# Mutating a minibinder against a YqiA/YcfP family hydrolase

The target is a YqiA/YcfP family alpha/beta fold hydrolase from Bacteroidales.

Target sequence: MKKILFLHGFFATGSCPMARALKEAFEGTAVVQTPDLPLHPKEALKEIRSIIDREQPGLLLGNSCGSFLAQMLAPVVGIPALLGNPYFMMTEFLKERIG

Starting binder sequence: MSKRKRKLKEILKKMVKENPPFESLVKNNPKMDPEELFLILSLARAFIKMAKAYFKAKDEGKSYEEIEEILKEIAKEEEEKFLEELEEIEEEEQ

Backbone model:
Amino acid sequence: MKKILFLHGFFATGSCPMARALKEAFEGTAVVQTPDLPLHPKEALKEIRSIIDREQPGLLLGNSCGSFLAQMLAPVVGIPALLGNPYFMMTEFLKERIG
Amino acid sequence: MSKRKRKLKEILKKMVKENPPFESLVKNNPKMDPEELFLILSLARAFIKMAKAYFKAKDEGKSYEEIEEILKEIAKEEEEKFLEELEEIEEEEQ
Repeated sequence: MKKILFLHGFFATGSCPMARALKEAFEGTAVVQTPDLPLHPKEALKEIRSIIDREQPGLLLGNSCGSFLAQMLAPVVGIPALLGNPYFMMTEFLKERIG
Repeated sequence: MSKRKRKLKEILKKMVKENPPFESLVKNNPKMDPEELFLILSLARAFIKMAKAYFKAKDEGKSYEEIEEILKEIAKEEEEKFLEELEEIEEEEQ
């Protein structure tokens, strides 16, 4: 089954409305992991890197601050990312390798 | 309830009809600002379509360039839909 790692944004948690919408939409077809992330970016990156090593998701989804984390990690871990911001409708595809 | 808020609730009902998994989120968050919920679900709608298209295209063996073009098309369509919905909401305020 396909694995997706969703990185929530500022003031959100792993059980925020978007995280729940994604889990429901993919029920039975993909595993959507929506961990609670530490507020401090270095701690969040370490936790996300640990989850990636363990779960090996095929796609990262980042919302707001989570999109920043996904953008930093995608080229390092070789996993593509979709980046979004609900206050500006900007959805971008990042290749797993930038150069 | 303002005309803007009434229009937002109409749009949210339509989103739920088109995306049944959104129903529990709308029902379980009755106190959330309808505009905030609209923004969240609009992005979720786009993520769902793009993620499904990504995995489908990857399973078909498409190149990164082909996948990028597919996802750009979907993102553009979702952005246009979002902007049209925003215009409907703003017209109710005028």

Every structure and binding outcome here comes from computation rather than experiment.

## Trial 1: I40D/Y54M

The starting binder is the first working design. On its helix 3, I40 touches target P17 and M18, and Y54 touches target L59, P80 and F93. Might the I40D/Y54M variant be expected to bind more poorly?

Prediction: No; binding should be similar, and the working design stays. D40 keeps only target M18, but binder L37 picks up target P17. M54 retains the tyrosine's partners, suggesting that another hydrophobic side chain can serve here.

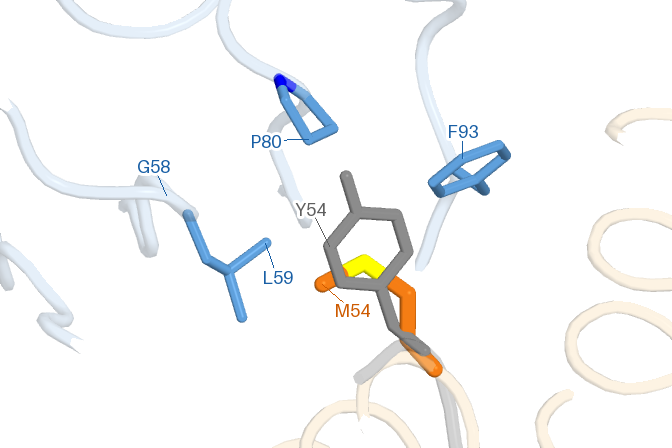
Y54M beside target L59, P80 and F93, with the old side chain gray, the new one orange and target residues blue. Only one of the repeated predictions is pictured each time, with dashes for its possible hydrogen bonds; the text follows the consensus of the predictions, so the two can differ.

## Trial 2: I48W/M50H

On binder helix 3, I48 rests against target A25 and F26, and M50 against target L82 and T91. True or false: I48W/M50H strengthens predicted binding.

Prediction: False; binding gets much weaker. Both residues keep their partners and add hydrogen bonds, W48 to the target's A25 backbone and H50 to its T91. However, binder K52 loses target F26, and binder E68 loses target F93. Added bulk or polarity may cost more than the bonds repay.

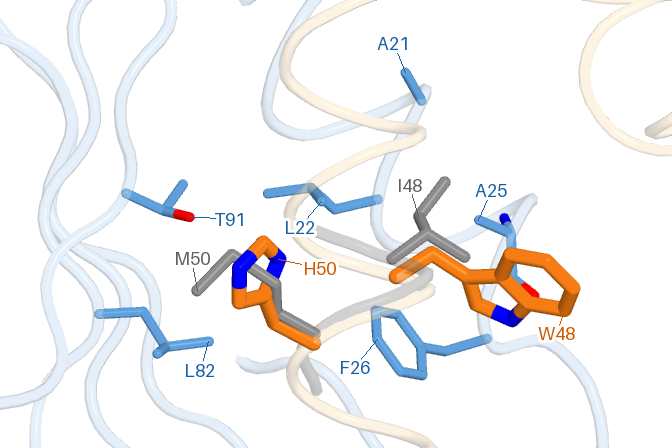
I48W/M50H with target A25, F26, L82 and T91.

## Trial 3: F22I/L25F

On binder helix 2, F22 contacts target A21, while L25 covers target P17, R20 and A21. Does F22I/L25F reduce modelled binding?

Prediction: Yes, it reduces it. I22 only grazes the target, F25 loses target A21, and binder P21 loses target E24. Both replacements are hydrophobic, so shape probably matters against this target helix.

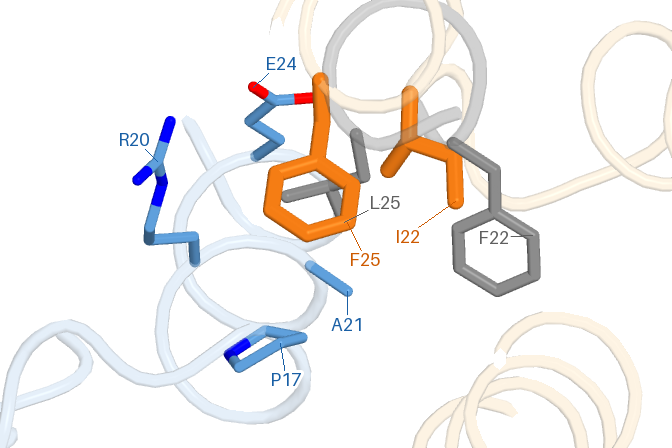
F22I/L25F near target P17, R20, A21 and E24.

## Trial 4: M32A/Y54N

Binder loop residue M32 brushes target P17, and binder Y54 lies against target L59, P80 and F93. Is predicted binding better after M32A/Y54N, or not?

Prediction: It is worse. A32 has no lasting contact, and N54 scarcely reaches target L59 and F93. Short, polar asparagine likely fails to cover a hydrophobic patch that methionine can, though M32A may contribute.

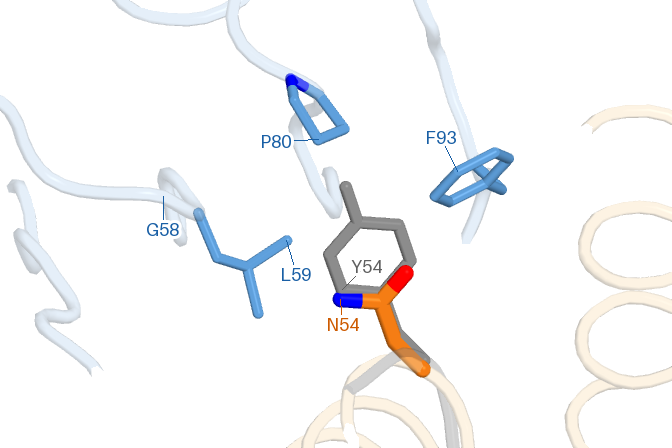
Y54N facing target L59, P80 and F93.

## Trial 5: I48Y/L71F

Binder I48 meets target A25 and F26, while L71, on binder helix 4, meets target F93. Is I48Y/L71F expected to gain affinity?

Prediction: No, affinity falls sharply. The binder cannot be placed reliably, so its new contacts are unknown. As in trial 2, an aromatic ring may crowd position 48, but L71F could also be responsible.

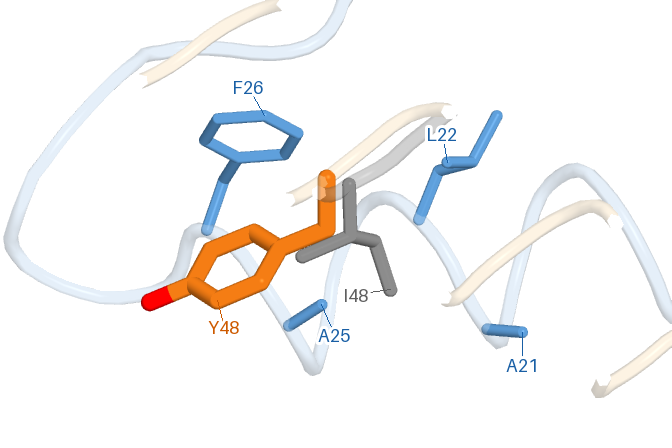
I48Y with target A21, L22, A25 and F26.

## Trial 6: F38L/I89V

Neither F38 on binder helix 3 nor I89 on helix 4 touches the target consistently. Might the F38L/I89V variant be expected to bind more poorly?

Prediction: Yes, poorer binding is expected. The new residues also lack stable contacts, yet the interface shifts: binder L43, A46 and E79 reach target F88, while some packing on target G84, M89 and T91 disappears. The effect is presumably indirect, perhaps through how the binder's helices sit together.

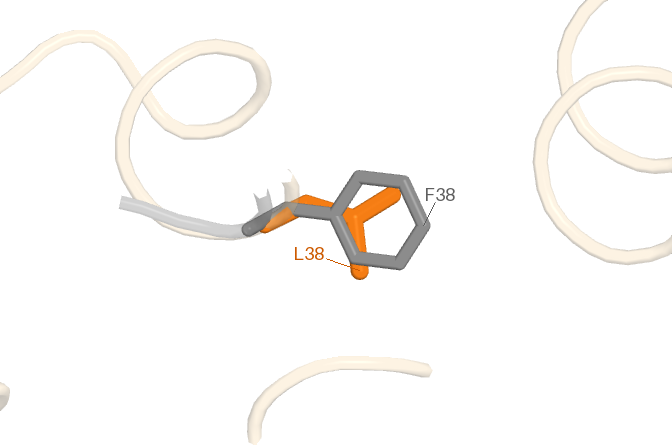
F38L, with no target residue near enough to draw.

## Trial 7: I40V/K52R

On binder helix 3, I40 touches target P17 and M18, and K52 leans on target F26. True or false: I40V/K52R strengthens computed binding.

Prediction: False; binding is essentially unchanged, and neither mutation is kept. Both positions hold their partners, and R52 adds a hydrogen bond to the target's A25 backbone. These conservative swaps seem to preserve the fit.

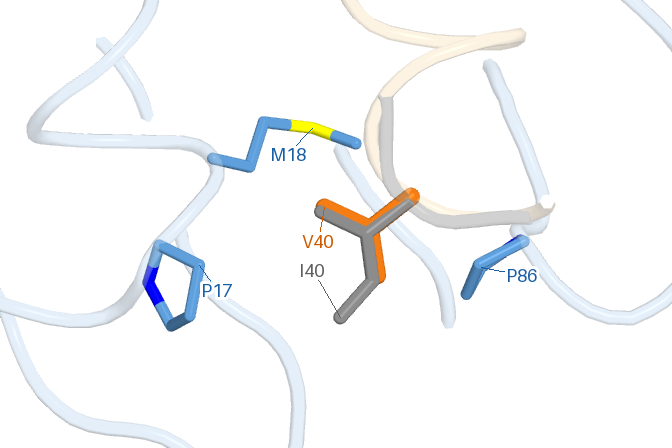
I40V near target P17, M18 and P86.

## Trial 8: L39Y/E68W

L39 on binder helix 3 contacts target Y87, and E68 on binder helix 4 contacts target F93. Does L39Y/E68W reduce predicted binding?

Prediction: No, binding holds, and the working design is unchanged. Y39 spans target P86 and Y87, while W68 stays on target F93. These sites apparently have room for large rings without rewarding them.

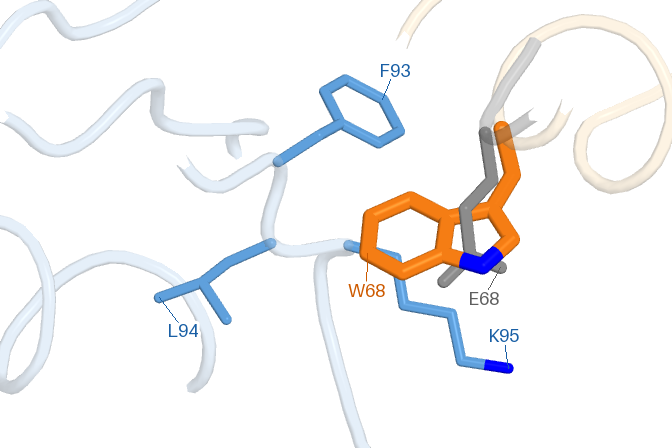
E68W beside target F93, L94 and K95.

## Trial 9: A46V/F47Q

On binder helix 3, A46 skims target M89 and T91, while F47 nestles among target M18, L61, L82, L83 and G84. Is modelled binding better after A46V/F47Q, or not?

Prediction: Not better; it is about the same, and the pair is set aside. Q47 gives up most of the ring's packing but keeps target M18 and hydrogen-bonds to the target's G62 backbone. That bond may compensate, along with new contacts from binder S42 and A44 to target M89 and M18, respectively.

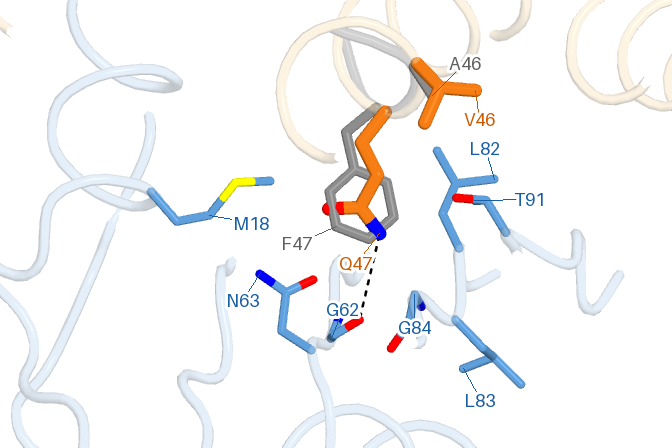
A46V/F47Q among target M18, G62, L82 and T91.

## Trial 10: L39V/L43F

Binder L39 touches target Y87, and L43, a helical turn along, touches target M18, G84, N85 and P86. Is L39V/L43F a predicted gain in affinity?

Prediction: No, it reduces affinity. V39 lets go of target Y87, F43 trades target N85 and P86 for M89, and binder M50 loses target T91. Valine may be too short, or phenylalanine too bulky, for this stretch of the target.

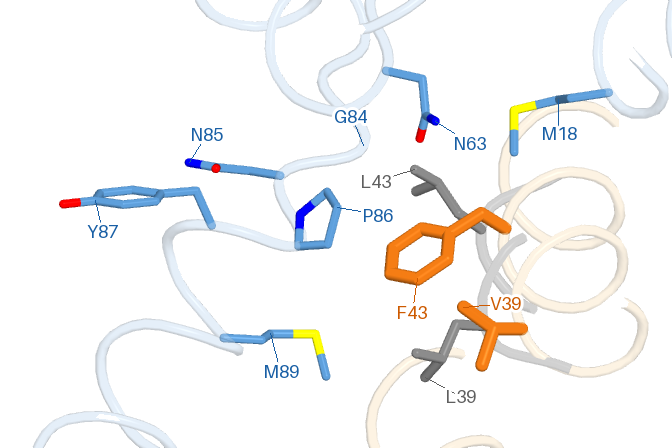
L39V/L43F with target M18, G84, Y87 and M89.

## Trial 11: L43T/E65K

Binder L43 sits against target M18, G84, N85 and P86, while E65 on binder helix 4 has no regular target partner. Might the L43T/E65K variant be expected to bind more poorly?

Prediction: No; it should bind better, and both mutations enter the working design. T43 keeps only target M18, K65 finds no regular partner, and binder F82 loses target M89, so contacts do not explain the gain. A smaller, polar residue may suit position 43, or the charge reversal may help.

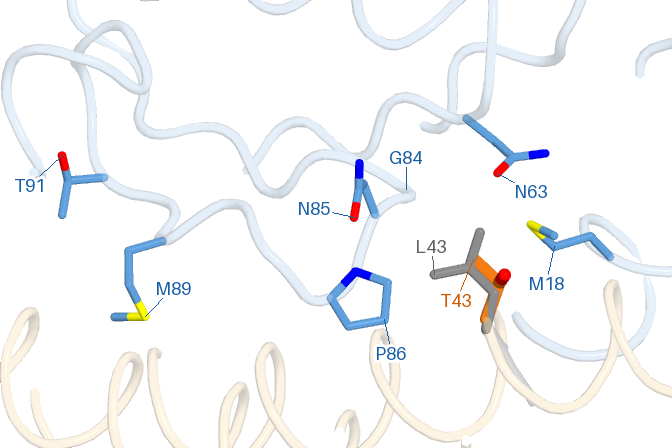
L43T near target M18, G84, N85 and P86.

## Trial 12: A44E/F47Y

On binder helix 3, A44 lightly contacts target M18, A21 and L22, while F47 fits among target M18, L61, L82, L83 and G84. True or false: A44E/F47Y strengthens predicted binding.

Prediction: False; binding gets far weaker, and no trustworthy bound arrangement emerges. Burying a charged glutamate or an unpaired tyrosine hydroxyl in these hydrophobic surroundings is a plausible cause.

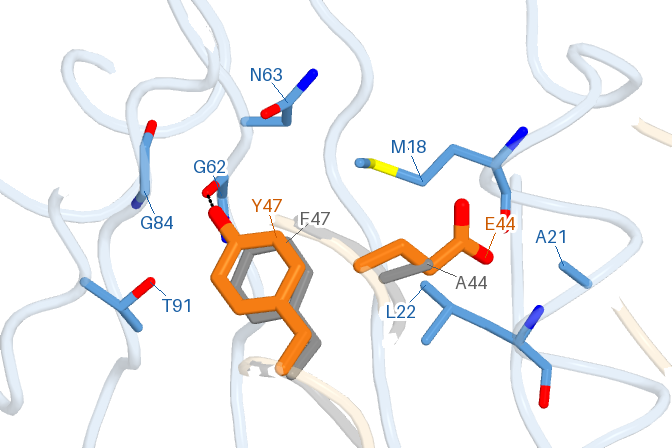
A44E/F47Y with target M18, A21, L22 and G84.

## Trial 13: A51Y/K72Y

A51 on binder helix 3 abuts target F26, while K72 on binder helix 4 lacks a consistent target contact. Does A51Y/K72Y reduce computed binding?

Prediction: Yes, greatly. The complex is too uncertain to read contacts from. Tyrosine probably overfills the space alanine occupies beside target F26, although K72Y is not ruled out.

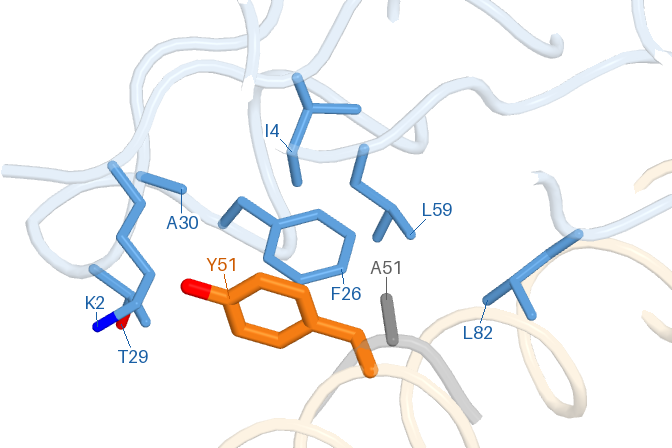
A51Y among target I4, F26, L59 and L82.

## Trial 14: F55V/D59N

On binder helix 3, F55 covers target K2, I4 and L59, and D59 forms a salt bridge with target K2. Is expected binding better after F55V/D59N, or not?

Prediction: It is much worse. V55 and N59 merely brush target K2, and binder I48 loses target F26. Removing both aromatic packing and a charge pair likely loosens this end of the helix, though their shares cannot be separated.

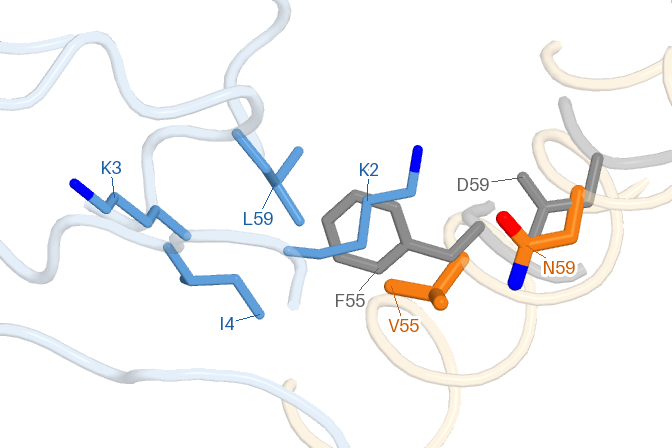
F55V/D59N facing target K2, K3, I4 and L59.

## Trial 15: L25Y/E68I

In the working design, L25 now touches target P17 and A21, and E68 only grazes target T91. Is L25Y/E68I expected to gain affinity?

Prediction: No, affinity drops steeply. I68 reaches target F93, but Y25 keeps only target P17. The loss of target A21 echoes trial 3, suggesting that rings fit position 25 poorly, although neither trial isolates that change.

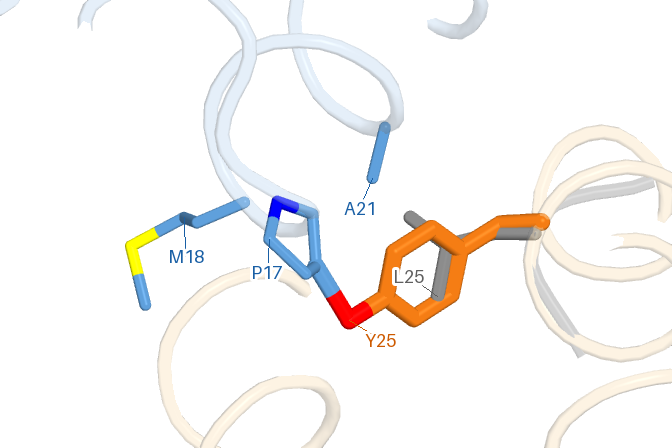
L25Y beside target P17, M18 and A21.

## Trial 16: I40F/F47M

Binder I40 now rests on target M18, while binder F47 contacts target M18, L61, L82, L83 and G84. Might the I40F/F47M variant be expected to bind more poorly?

Prediction: Yes, poorer binding is expected. F40 hardly reaches target M18 and N63, and M47 retains only target L61. Methionine may be losing packing without the hydrogen bond glutamine offers, or the ring at position 40 may fit badly.

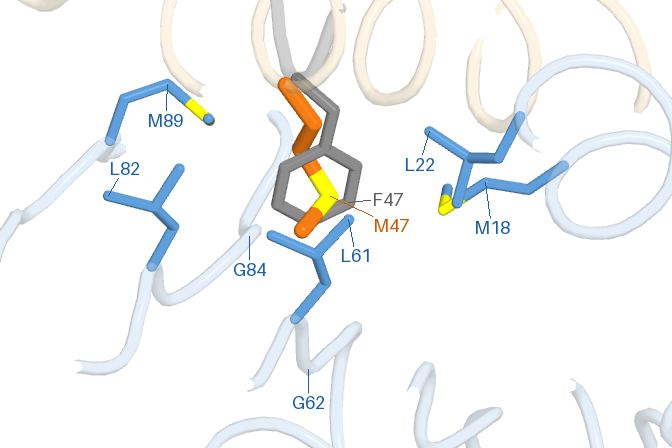
F47M among target M18, L61, L82 and G84.

## Trial 17: M50W/E68R

Binder M50 lies on target L82, and binder E68 skims target T91. True or false: M50W/E68R strengthens modelled binding.

Prediction: False; binding gets much weaker. W50 adds target M90, and R68 forms a salt bridge with target E92, so the contacts leave the loss unexplained. Together with trial 2, this hints that position 50 prefers flexible methionine to a rigid ring.

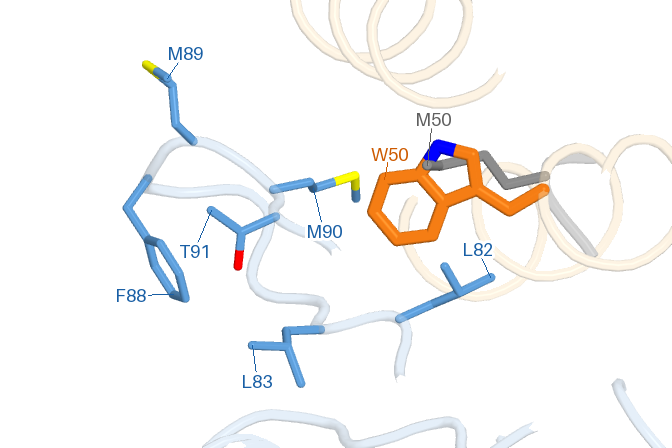
M50W near target L82, M90 and T91.

## Trial 18: K72N/A75E

K72 and A75, on binder helix 4, make no persistent contact with the target. Does K72N/A75E reduce predicted binding?

Prediction: No, binding holds, and the working design stays. Neither new residue engages the target, which is probably why the shift in charge matters little.

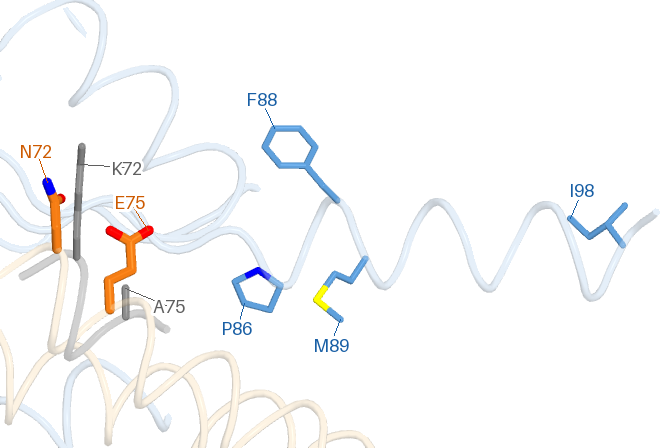
K72N/A75E with target P86, F88, M89 and I98.

## Trial 19: K52R/E79R

Binder K52 leans on target F26, and E79 on binder helix 4 just reaches target Y87. Is computed binding better after K52R/E79R, or not?

Prediction: Better, yes, and both mutations are carried forward. R52 keeps target F26 and hydrogen-bonds to the target's A25 backbone, while R79 grazes target M89. The bond may help, but it also forms in trial 7 without a gain, so E79R or the surrounding sequence probably matters.

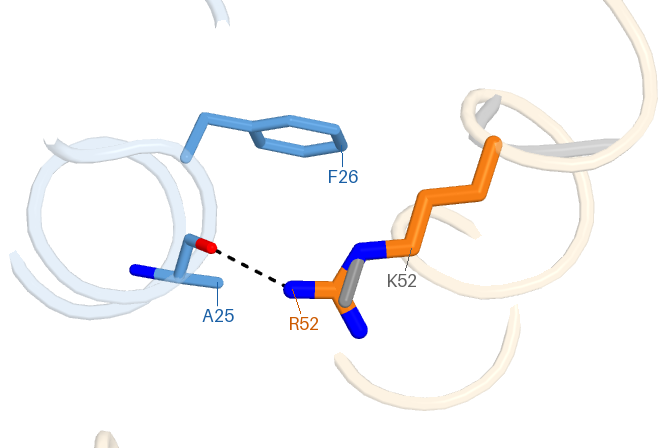
K52R beside target A25 and F26.

## The design with L43T/K52R/E65K/E79R

The best design combines trials 11 and 19. It is predicted to bind far better than the start, with a confidently modelled interface.

Final binder sequence: MSKRKRKLKEILKKMVKENPPFESLVKNNPKMDPEELFLILSTARAFIKMARAYFKAKDEGKSYKEIEEILKEIAKEEREKFLEELEEIEEEEQ

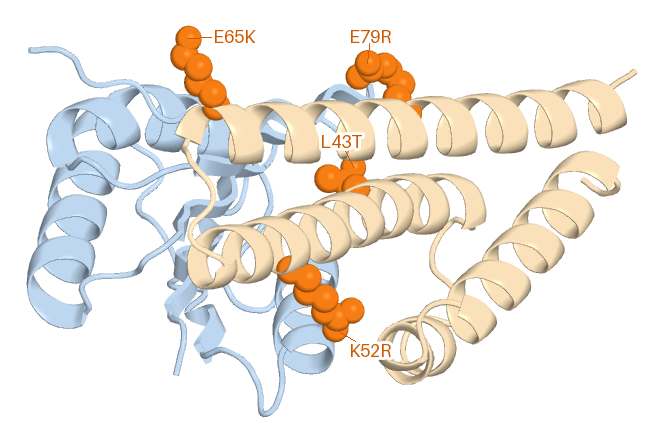
The final complex, with the target pale blue, the binder pale orange and side chains that differ from the start as orange spheres.

## What this target wants from a binder

The predictions favor a closely fitted, mostly hydrophobic face on binder helix 3. F47 sits between the target's M18 helix and its strands, although a hydrogen-bonding glutamine is tolerated alongside A46V. Aliphatic I48 and small A51 meet target F26, flexible M50 meets target L82, and tyrosine or methionine at 54 covers target L59, P80 and F93. Aromatic F55 and acidic D59 together hold target K2.

On the flanks, the predictions favor keeping binder F22 and L25 against the target helix bearing P17 and A21, a residue at 39 long enough to reach target Y87, and binder helix 4 around target F93. They also favor binder T43 with K65, and R52 with R79, each supported only as a pair.

The changes to avoid, all inferred from paired mutations, are rings at binder positions 25, 43, 48, 50 and 51, the A44E/F47Y combination, short side chains at 54 or 55, and loss of the charge at 59. An extra hydrogen bond or salt bridge does not by itself ensure better predicted binding.